Target, an MmcQ/YjbR family DNA-binding protein: MLTEELEKLALSLPGTQENAHFGTRDFRVGKRIFMSLPEAGRVVFKFTRDQQRMLLEMEPGVCAAVPGGWGDRGWTSLYFVGADEELIRQSMETAWRNVAPKNLVRKNGRH

Starting antibody Fv, with heavy (HC) and light (LC) chains each numbered sequentially: VH: EVQLVQSGAEVKKPGSSVKVSCKASGYTFTYYAISWVRQAPGQGLEWMGEIVTRRLLPYYAQKFQGRVTITADESTSTAYMELSSLRSEDTAVYYCARLVLNDASFDYWGQGTLVTVSS VL: NFMLTQPHSVSESPGKTVTISCTRSSGNIGDSYVQWYQQRPGSAPTTVIYRNNKRFSGVPDRFSGSIDSSSNSASLTISGLKTEDEADYYCQSSERFDTVMVFGGGTKLTVL

This is the structural model for those sequences.
Amino acid sequence: MLTEELEKLALSLPGTQENAHFGTRDFRVGKRIFMSLPEAGRVVFKFTRDQQRMLLEMEPGVCAAVPGGWGDRGWTSLYFVGADEELIRQSMETAWRNVAPKNLVRKNGRH
Amino acid sequence: EVQLVQSGAEVKKPGSSVKVSCKASGYTFTYYAISWVRQAPGQGLEWMGEIVTRRLLPYYAQKFQGRVTITADESTSTAYMELSSLRSEDTAVYYCARLVLNDASFDYWGQGTLVTVSS
Amino acid sequence: NFMLTQPHSVSESPGKTVTISCTRSSGNIGDSYVQWYQQRPGSAPTTVIYRNNKRFSGVPDRFSGSIDSSSNSASLTISGLKTEDEADYYCQSSERFDTVMVFGGGTKLTVL
């Protein structure tokens, strides 16, 4: 998946806006960040600790916790160049659901 | 047993390039990144960059951006570091190290490769 | 980026305890892990402590690591000093989101 495709996918999620924090591009729903793009080929998602643990076990070498306190709070890197597009989409939607207002989550789940 | 075995010492002229190899064994190569760290005579350790071997994604220290190229070959479990436009200040021992991404830590190190740049 | 500052040298007698500090210039020390490496003369570095306070395999329990958020620093403590502990010691940490690794300047431990 190309970086532009990943950006378009993020912006397709209800209520999502792009912003920046300390020079790092991020994506927010409401006022809460669910994803950031700190550098080429790597995306960082806001997961629960359980979601992070499961993904790290299933996808060694593709995903890693952000080292230190941010990773301990569920922030997780995914190296997305050449990665399975379904993994990227599911991970992004999961991160969005973790921080999105409940009414937006209910509307998105009507399908 | 995890091992990182590097290519031998090299003597280079200013303006040339050097390519150091790092052959990994004893583990699944794509489960860990490989970092390159150098040490000039009498000086400390300096991180140069790394490669996420699963995706062949290199990341470089700003100081070396544009001069360093880090690559890997999964079929031989080997990483490479190439430094171009060599100067006398690039005289150093060059180490590869296995990077644990979750920790941002180096758990196993190669033996080092001395690169001497002299006119 | 940030810097990690270590004392240039420390010395202590066999059997005593020494503490080597590692102070981070910006950002919170607790937001990223700190590692410690030992390097004996003529040898490659080896890992002593990772994840702030975890001993690497084969490292004696007289080596310990700690973090102090109030001083924004990490410490390596070596108790029961032995002459074989004489080496250079480096701390290392990273940025929380960028792929940036930083080593401290190194500390030469002399055991007298």
């Amino acid at each position: 998946m190309l970086t532009e495709e990943l950006e378009k996918l993020a912006l397709s999620l209800p209520g999502t806006q792009e912003n920046a924090h300390f020079g790092t591009r991020d994506f927010r729903v409401g006022k809460r960040i669910f994803m950031s793009l700190p550098e080429a080929g790597r995306v960082v998602f806001k997961f629960t600790r359980d979601q992070q643990r499961m993904l790290l076990e299933m996808e060694p070498g593709v995903c890693a916790a952000v080292p230190g306190g941010w990773g301990d709070r569920g922030w997780t890197s995914l190296y997305f160049v050449g990665a399975d597009e379904e993994l990227i989409r599911q991970s992004m939607e999961t991160a969005w659901r973790n921080v999105a207002p409940k009414n937006l989550v209910r509307k998105n789940g009507r399908h | 047993e995890v091992q990182l075995v590097q290519s031998g010492a090299e003597v280079k002229k200013p303006g040339s390039s050097v390519k150091v190899s790092c052959k990994a064994s004893g583990y699944t190569f794509t489960y860990y990144a490989i970092s390159w760290v150098r040490q000039a005579p009498g000086q400390g350790l300096e991180w140069m960059g790394e490669i996420v071997t699963r995706r062949l994604l290199p990341y470089y220290a700003q100081k070396f951006q544009g001069r360093v190229t880090i690559t890997a070959d999964e079929s031989t479990s080997t990483a490479y570091m190439e430094l171009s436009s060599l100067r006398s200040e690039d005289t150093a021992v060059y180490y590869c190290a296995r990077l644990v991404l979750n920790d941002a830590s180096f758990d196993y190190w190669g033996q080092g490769t001395l690169v001497t740049v002299s006119s | 980026n940030f810097m990690l500052t270590q004392p240039h040298s420390v010395s202590e007698s066999p059997g005593k305890t020494v503490t080597i500090s590692c102070t981070r210039s910006s950002g919170n020390i607790g937001d990223s892990y700190v590692q410690w490496y030992q390097q004996r003369p003529g040898s490659a570095p080896t890992t002593v402590i990772y994840r702030n306070n975890k001993r690497f395999s084969g490292v004696p329990d007289r080596f310990s690591g700690s973090i102090d958020s109030s001083s924004n620093s990490a410490s390596l403590t070596i108790s029961g000093l032995k002459t074989e502990d004489e080496a250079d010691y480096y701390c290392q940490s990273s940025e929380r989101f960028d792929t940036v690794m930083v080593f401290g300047g190194g500390t030469k431990l002399t055991v007298l």

All structures and binding outcomes here were predicted by computation, and none was measured in an assay.

## Candidate 1

HC Tyr31→Met replaced a CDR-H1 ring that rested against target Pro60. I called it neutral for predicted binding, and the starting design remained the template. Methionine also reached Pro60, suggesting that this contact did not need a ring. Elsewhere, HC Arg55 traded a hydrogen bond to the target Val81 backbone for contact with target Val62.

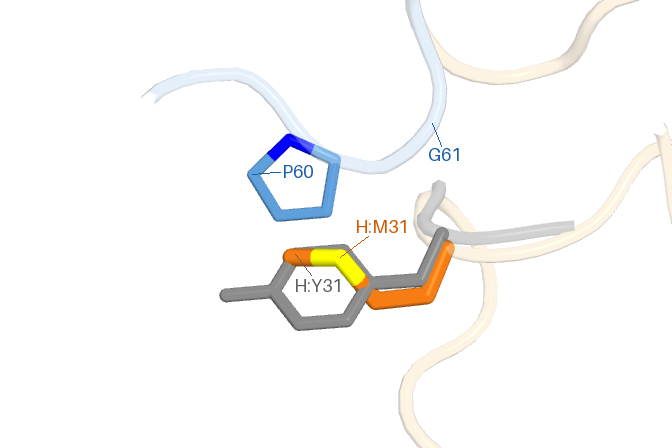
HC Tyr31→Met beside target Pro60 and Gly61, with the old side chain gray, the new one orange and the target residues blue. Only one of the repeated predictions is pictured each time, with dashes for its possible hydrogen bonds; the text counts only contacts that most of the models share.

## Candidate 2

LC Thr99→Trp changed a CDR-L3 residue that hydrogen-bonded to target Glu39 through both backbone and side chain. The predicted effect on binding, judged against the template, was a large reduction, and the candidate was dropped. No reliable pose emerged. Tryptophan lacks threonine's hydroxyl and was probably too bulky to sit against Glu39.

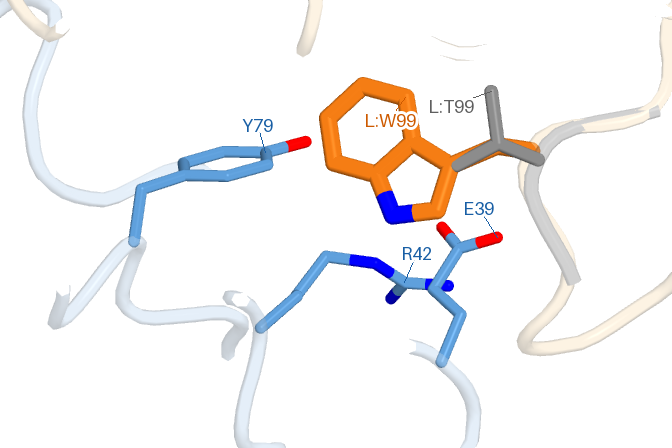
LC Thr99→Trp laid onto the template's pose, near target Glu39, Arg42 and Tyr79.

## Candidate 3

HC Asp103→Ile altered a CDR-H3 residue that only grazed target Pro67. The modelled complex held together far less tightly than the template's, so aspartate stayed. The variant could not be placed with confidence. So faint a contact did not explain the loss, though a β-branched side chain may have distorted the loop.

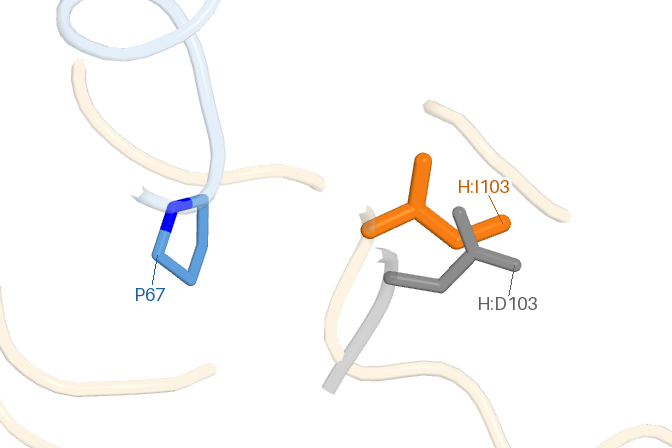
HC Asp103→Ile beside target Pro67.

## Candidate 4

LC Arg96→Pro removed a CDR-L3 side chain that lay against target Trp70. Taken alone, the substitution was predicted to tighten binding, and this candidate became the template. Proline only brushed target Val66, Pro67 and Trp70, so new packing was an unlikely cause. Its ring may have steadied the backbone next to LC Phe97, which sat against target Val44, Val66 and Trp70.

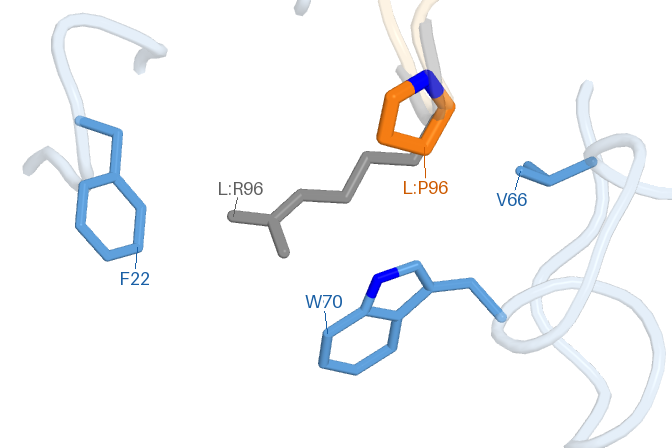
LC Arg96→Pro with target Phe22, Val66 and Trp70.

## Candidate 5

HC Arg55→Met came with HC Asp103→Gly. The CDR-H2 arginine had touched target Val62, Tyr79 and Ala83 and hydrogen-bonded to the Val81 backbone, while the aspartate had grazed target Pro67. The call on predicted binding: no difference, and the template stood.

Methionine retained target Val62 and Ala83, and glycine skimmed target Ala65 and Pro67. HC Arg54 gained a salt bridge to target Glu59, and HC Leu101 exchanged target Ala64 for Gly61. Gains and losses may have cancelled. The charge at HC 103 appeared dispensable, pointing to isoleucine's shape as the earlier problem.

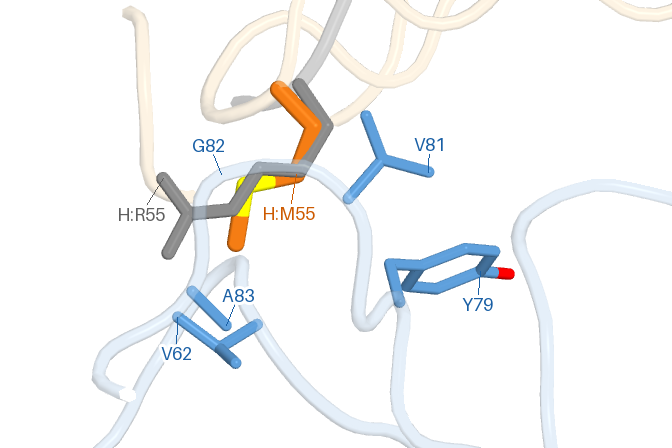
HC Arg55→Met with target Val62, Tyr79, Val81, Gly82 and Ala83.

## Candidate 6

HC Asn102→Leu replaced a CDR-H3 amide that met target Ala64 and hydrogen-bonded to the Ala65 backbone. The computed binding outlook was strongly negative, and asparagine was kept. There was no dependable pose to inspect. Leucine is similar in size but nonpolar, so it probably left the backbone of that target strand without its partner.

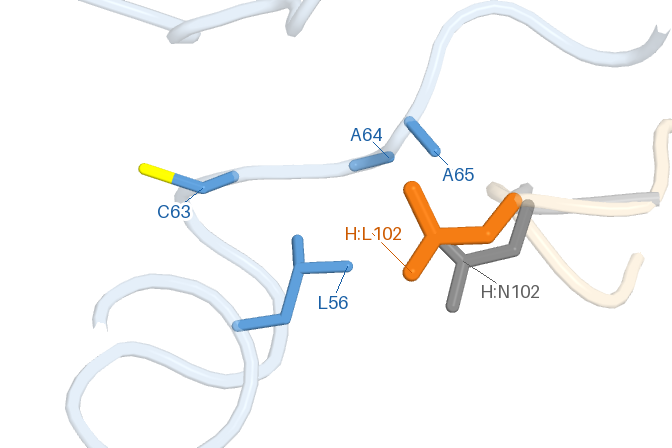
HC Asn102→Leu laid onto the template's pose, near target Leu56, Cys63, Ala64 and Ala65.

## Candidate 7

HC Tyr59→His was paired with HC Asn102→Arg. The CDR-H2 tyrosine had lain against target Glu39 and Tyr79 and hydrogen-bonded to the Ala40 backbone, while the asparagine had engaged target Ala64 and Ala65. I called the pair a heavy loser for predicted binding, and it was discarded.

Its placement was uncertain. Histidine may have been too short to reach Ala40, and arginine too long for the asparagine's site, but their effects could not be separated.

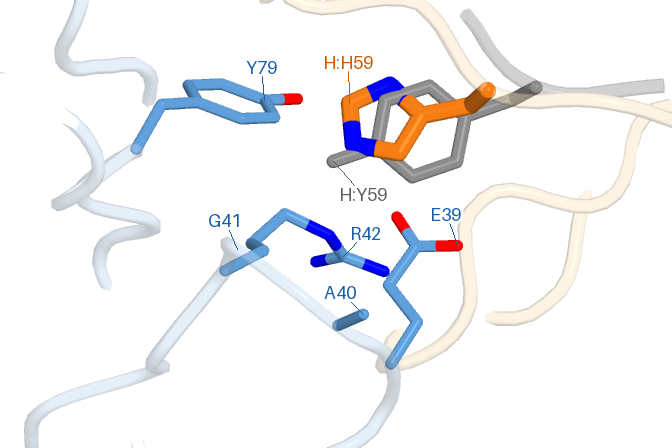
HC Tyr59→His with target Glu39, Ala40, Gly41, Arg42 and Tyr79.

## Candidate 8

LC Gly30→Leu added a side chain where CDR-L1 made a backbone-to-backbone hydrogen bond with target Gly69. The predicted effect on binding was an improvement, and the substitution entered the template. The hydrogen bond persisted, leucine added no contact, and HC Leu101 lost its packing against target Ala64. The contacts did not explain the gain, although replacing glycine may have made the loop less flexible.

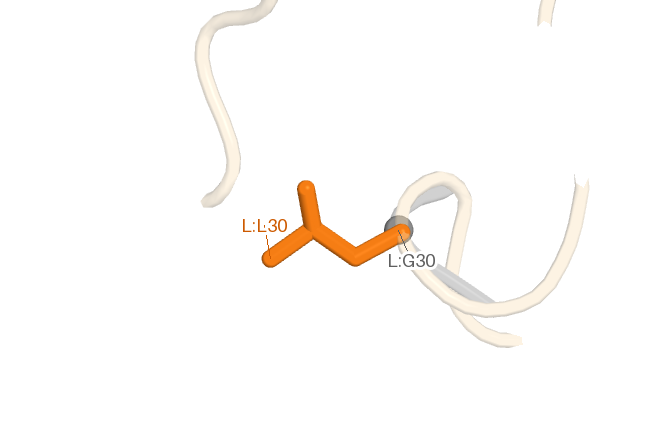
LC Gly30→Leu, with no target residue close enough to be drawn.

## Candidate 9

HC Ala104→Lys accompanied LC Asp31→Tyr. The CDR-H3 alanine had rested on target Pro67, and the CDR-L1 aspartate had both packed against and hydrogen-bonded to target Trp70. The complex was predicted to be far weaker than the template's, and neither substitution was kept. No trustworthy pose resulted. Either larger side chain could have crowded this stretch of the target, and losing the aspartate's hydrogen bond may have contributed.

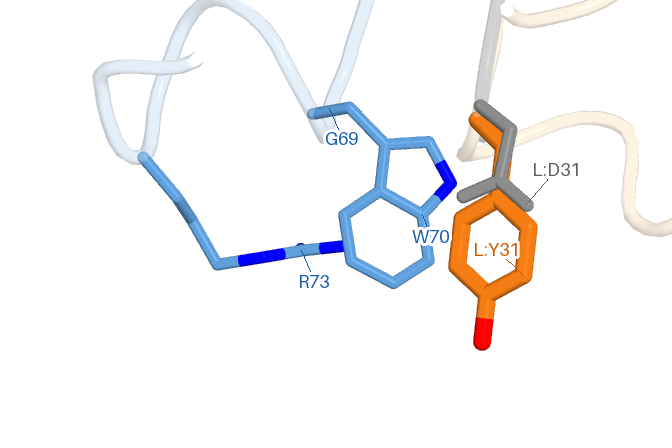
LC Asp31→Tyr laid onto the template's pose, near target Gly69, Trp70 and Arg73.

## Candidate 10

HC Arg55→Val came with LC Asp98→Ile. The arginine had contacted target Val62, Tyr79 and Ala83, with hydrogen bonds to the Tyr79 and Val81 backbones. The CDR-L3 aspartate had sat near another negative charge, target Glu39. Taken together, the substitutions were predicted to strengthen binding, and both joined the template.

Valine nestled against target Tyr79, Val81 and Gly82, and isoleucine against target Pro38. HC Arg54 picked up a hydrogen bond to the target Pro60 backbone, and HC Leu101 regained target Ala64. Relief of charge repulsion and compact nonpolar packing were both plausible causes, but neither substitution was tested alone.

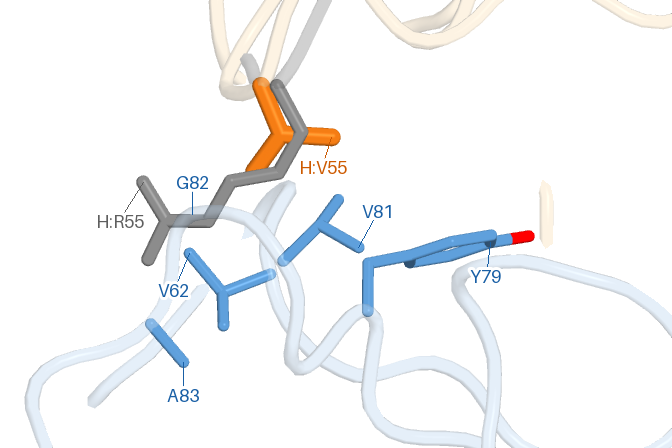
HC Arg55→Val with target Val62, Tyr79, Val81, Gly82 and Ala83.

## Candidate 11

LC Tyr33→Phe took the hydroxyl from a CDR-L1 ring that covered target Pro67 and Gly68 and hydrogen-bonded to Asp72. The call on computed affinity: no difference, so tyrosine stayed. Phenylalanine preserved the packing, and LC Arg51 formed a salt bridge with target Asp72, perhaps making up for the lost bond.

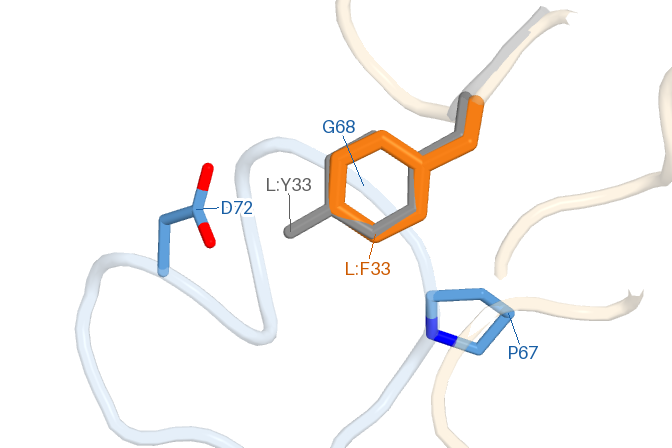
LC Tyr33→Phe with target Pro67, Gly68 and Asp72.

## Candidate 12

HC Tyr31→Asn put a small polar group in place of the ring on target Pro60. The predicted binding outlook was neutral, leaving the template unchanged. Asparagine met Pro60 as methionine had, so this contact seemed undemanding about chemistry.

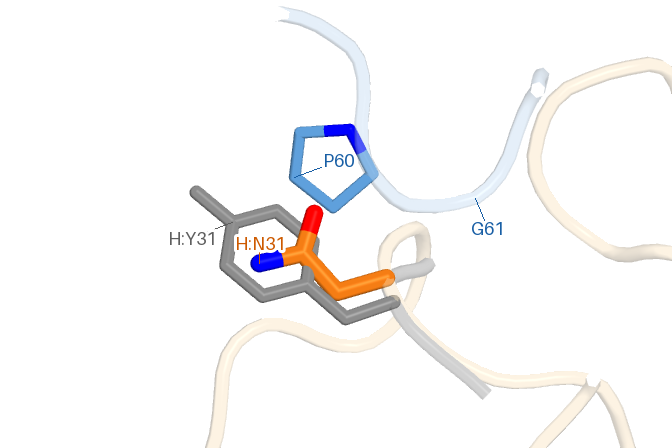
HC Tyr31→Asn beside target Pro60 and Gly61.

## Candidate 13

LC Ser32→Arg lengthened a CDR-L1 residue in light contact with target Pro67, Gly68 and Gly69. I called it neutral for modelled binding, and it was not carried forward. Arginine merely skimmed Gly68, probably adding little. HC Val55 lost contact with target Tyr79, and LC Ile98 with target Pro38, suggesting that neither contact was decisive.

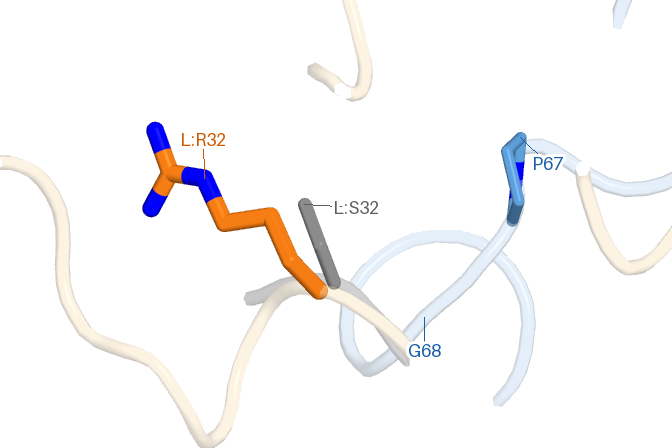
LC Ser32→Arg beside target Pro67 and Gly68.

## Candidate 14

LC Tyr33→Ala removed the whole ring from target Pro67 and Gly68, along with the hydroxyl bonded to Asp72. Judged against the template, the predicted effect on binding was neutral, and the template was retained. Alanine scarcely reached Pro67 and Gly68. Despite its visible contacts, the tyrosine apparently contributed little net binding in the model.

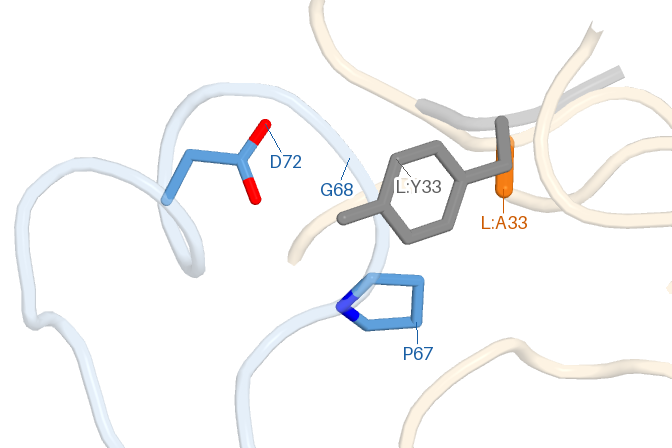
LC Tyr33→Ala with target Pro67, Gly68 and Asp72.

## Candidate 15

HC Tyr31→His and HC Ala104→Gly changed residues resting on target Pro60 and Pro67, respectively. The modelled complex was about as tight as the template's, and neither was adopted. Histidine kept its contact, glycine barely reached Pro67, and LC Tyr33 gained a backbone-to-backbone hydrogen bond with that proline. The alanine's methyl seemed dispensable, unless other changes offset its loss.

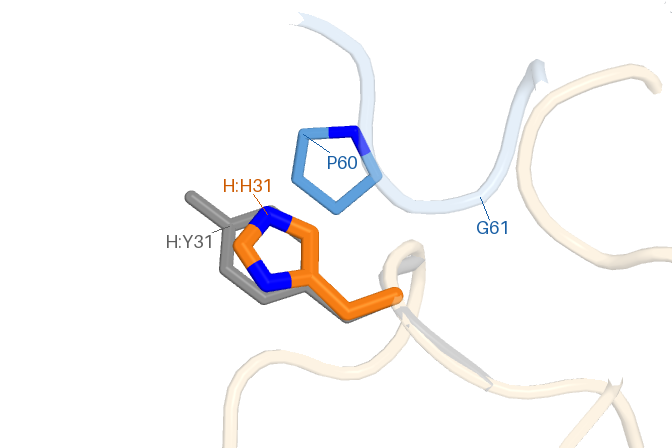
HC Tyr31→His beside target Pro60 and Gly61.

## Candidate 16

HC Thr30→Arg was combined with HC Ser105→Leu. The CDR-H1 threonine had grazed target Pro60 and Gly61, while the CDR-H3 serine had no lasting target contact. As a whole, the variant was expected to bind about as tightly as the template, which stayed. Arginine made the same glancing contacts and leucine found no steady partner, so both positions were probably peripheral.

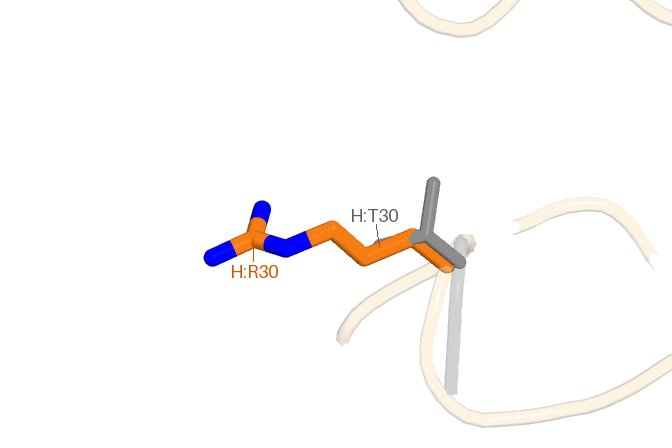
HC Thr30→Arg, with no target residue near enough to be shown.

## Candidate 17

HC Thr30→Leu made the same residue, at the fringe of target Pro60 and Gly61, nonpolar. The call on predicted binding: no difference, and no change of template. Like arginine, leucine only brushed those residues, probably sitting too far out to bury useful surface.

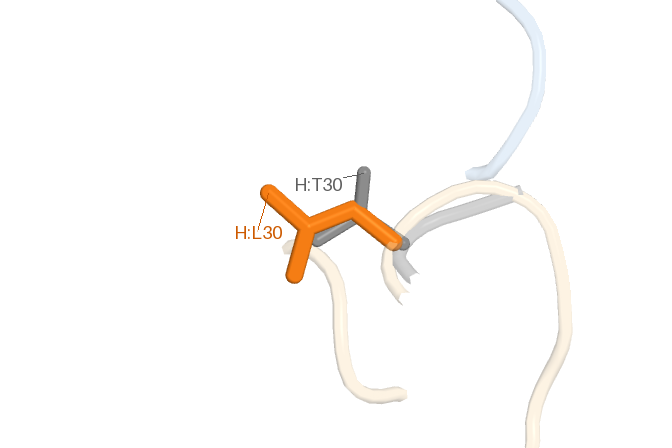
HC Thr30→Leu, with no target residue within drawing range.

## Overall design

The best design was Candidate 10: VH: EVQLVQSGAEVKKPGSSVKVSCKASGYTFTYYAISWVRQAPGQGLEWMGEIVTRVLLPYYAQKFQGRVTITADESTSTAYMELSSLRSEDTAVYYCARLVLNDASFDYWGQGTLVTVSS VL: NFMLTQPHSVSESPGKTVTISCTRSSGNILDSYVQWYQQRPGSAPTTVIYRNNKRFSGVPDRFSGSIDSSSNSASLTISGLKTEDEADYYCQSSEPFITVMVFGGGTKLTVL

It carried LC Arg96→Pro, LC Gly30→Leu, HC Arg55→Val and LC Asp98→Ile. It was predicted to bind far better than the starting design, and its interface was modelled with confidence.

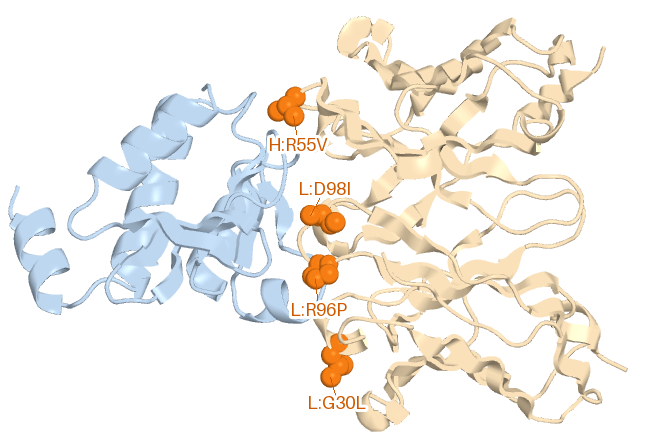
The whole final complex, with the target pale blue, the binder pale orange and the side chains that differ from the start as orange spheres.

## What the predictions favored

The predictions favored small hydrogen-bonding side chains at two apparent anchors: HC Asn102 against the target Ala65 backbone, and LC Thr99 against target Glu39. HC Tyr59 near target Ala40 and LC Asp31 on target Trp70 also looked worth keeping, though each was changed only in a pair. Nonpolar packing came from LC Phe97 on target Val44, Val66 and Trp70, and from HC Val52 and Leu101 on target Tyr79. HC Arg54 bonded to the target Pro60 backbone. These four binder positions were never varied.

Around that core, the models preferred proline at LC 96 and leucine at LC 30, possibly for loop shape. They also preferred valine at HC 55 together with isoleucine at LC 98, which removed an acid beside target Glu39. HC 30, 31 and 105 and LC 32 and 33 accepted the substitutions tried without benefit.

The predictions argued against a bulky ring at LC 99, loss of the amide at HC 102, a branched hydrophobic residue at HC 103, and enlarging HC 104 and LC 31 together.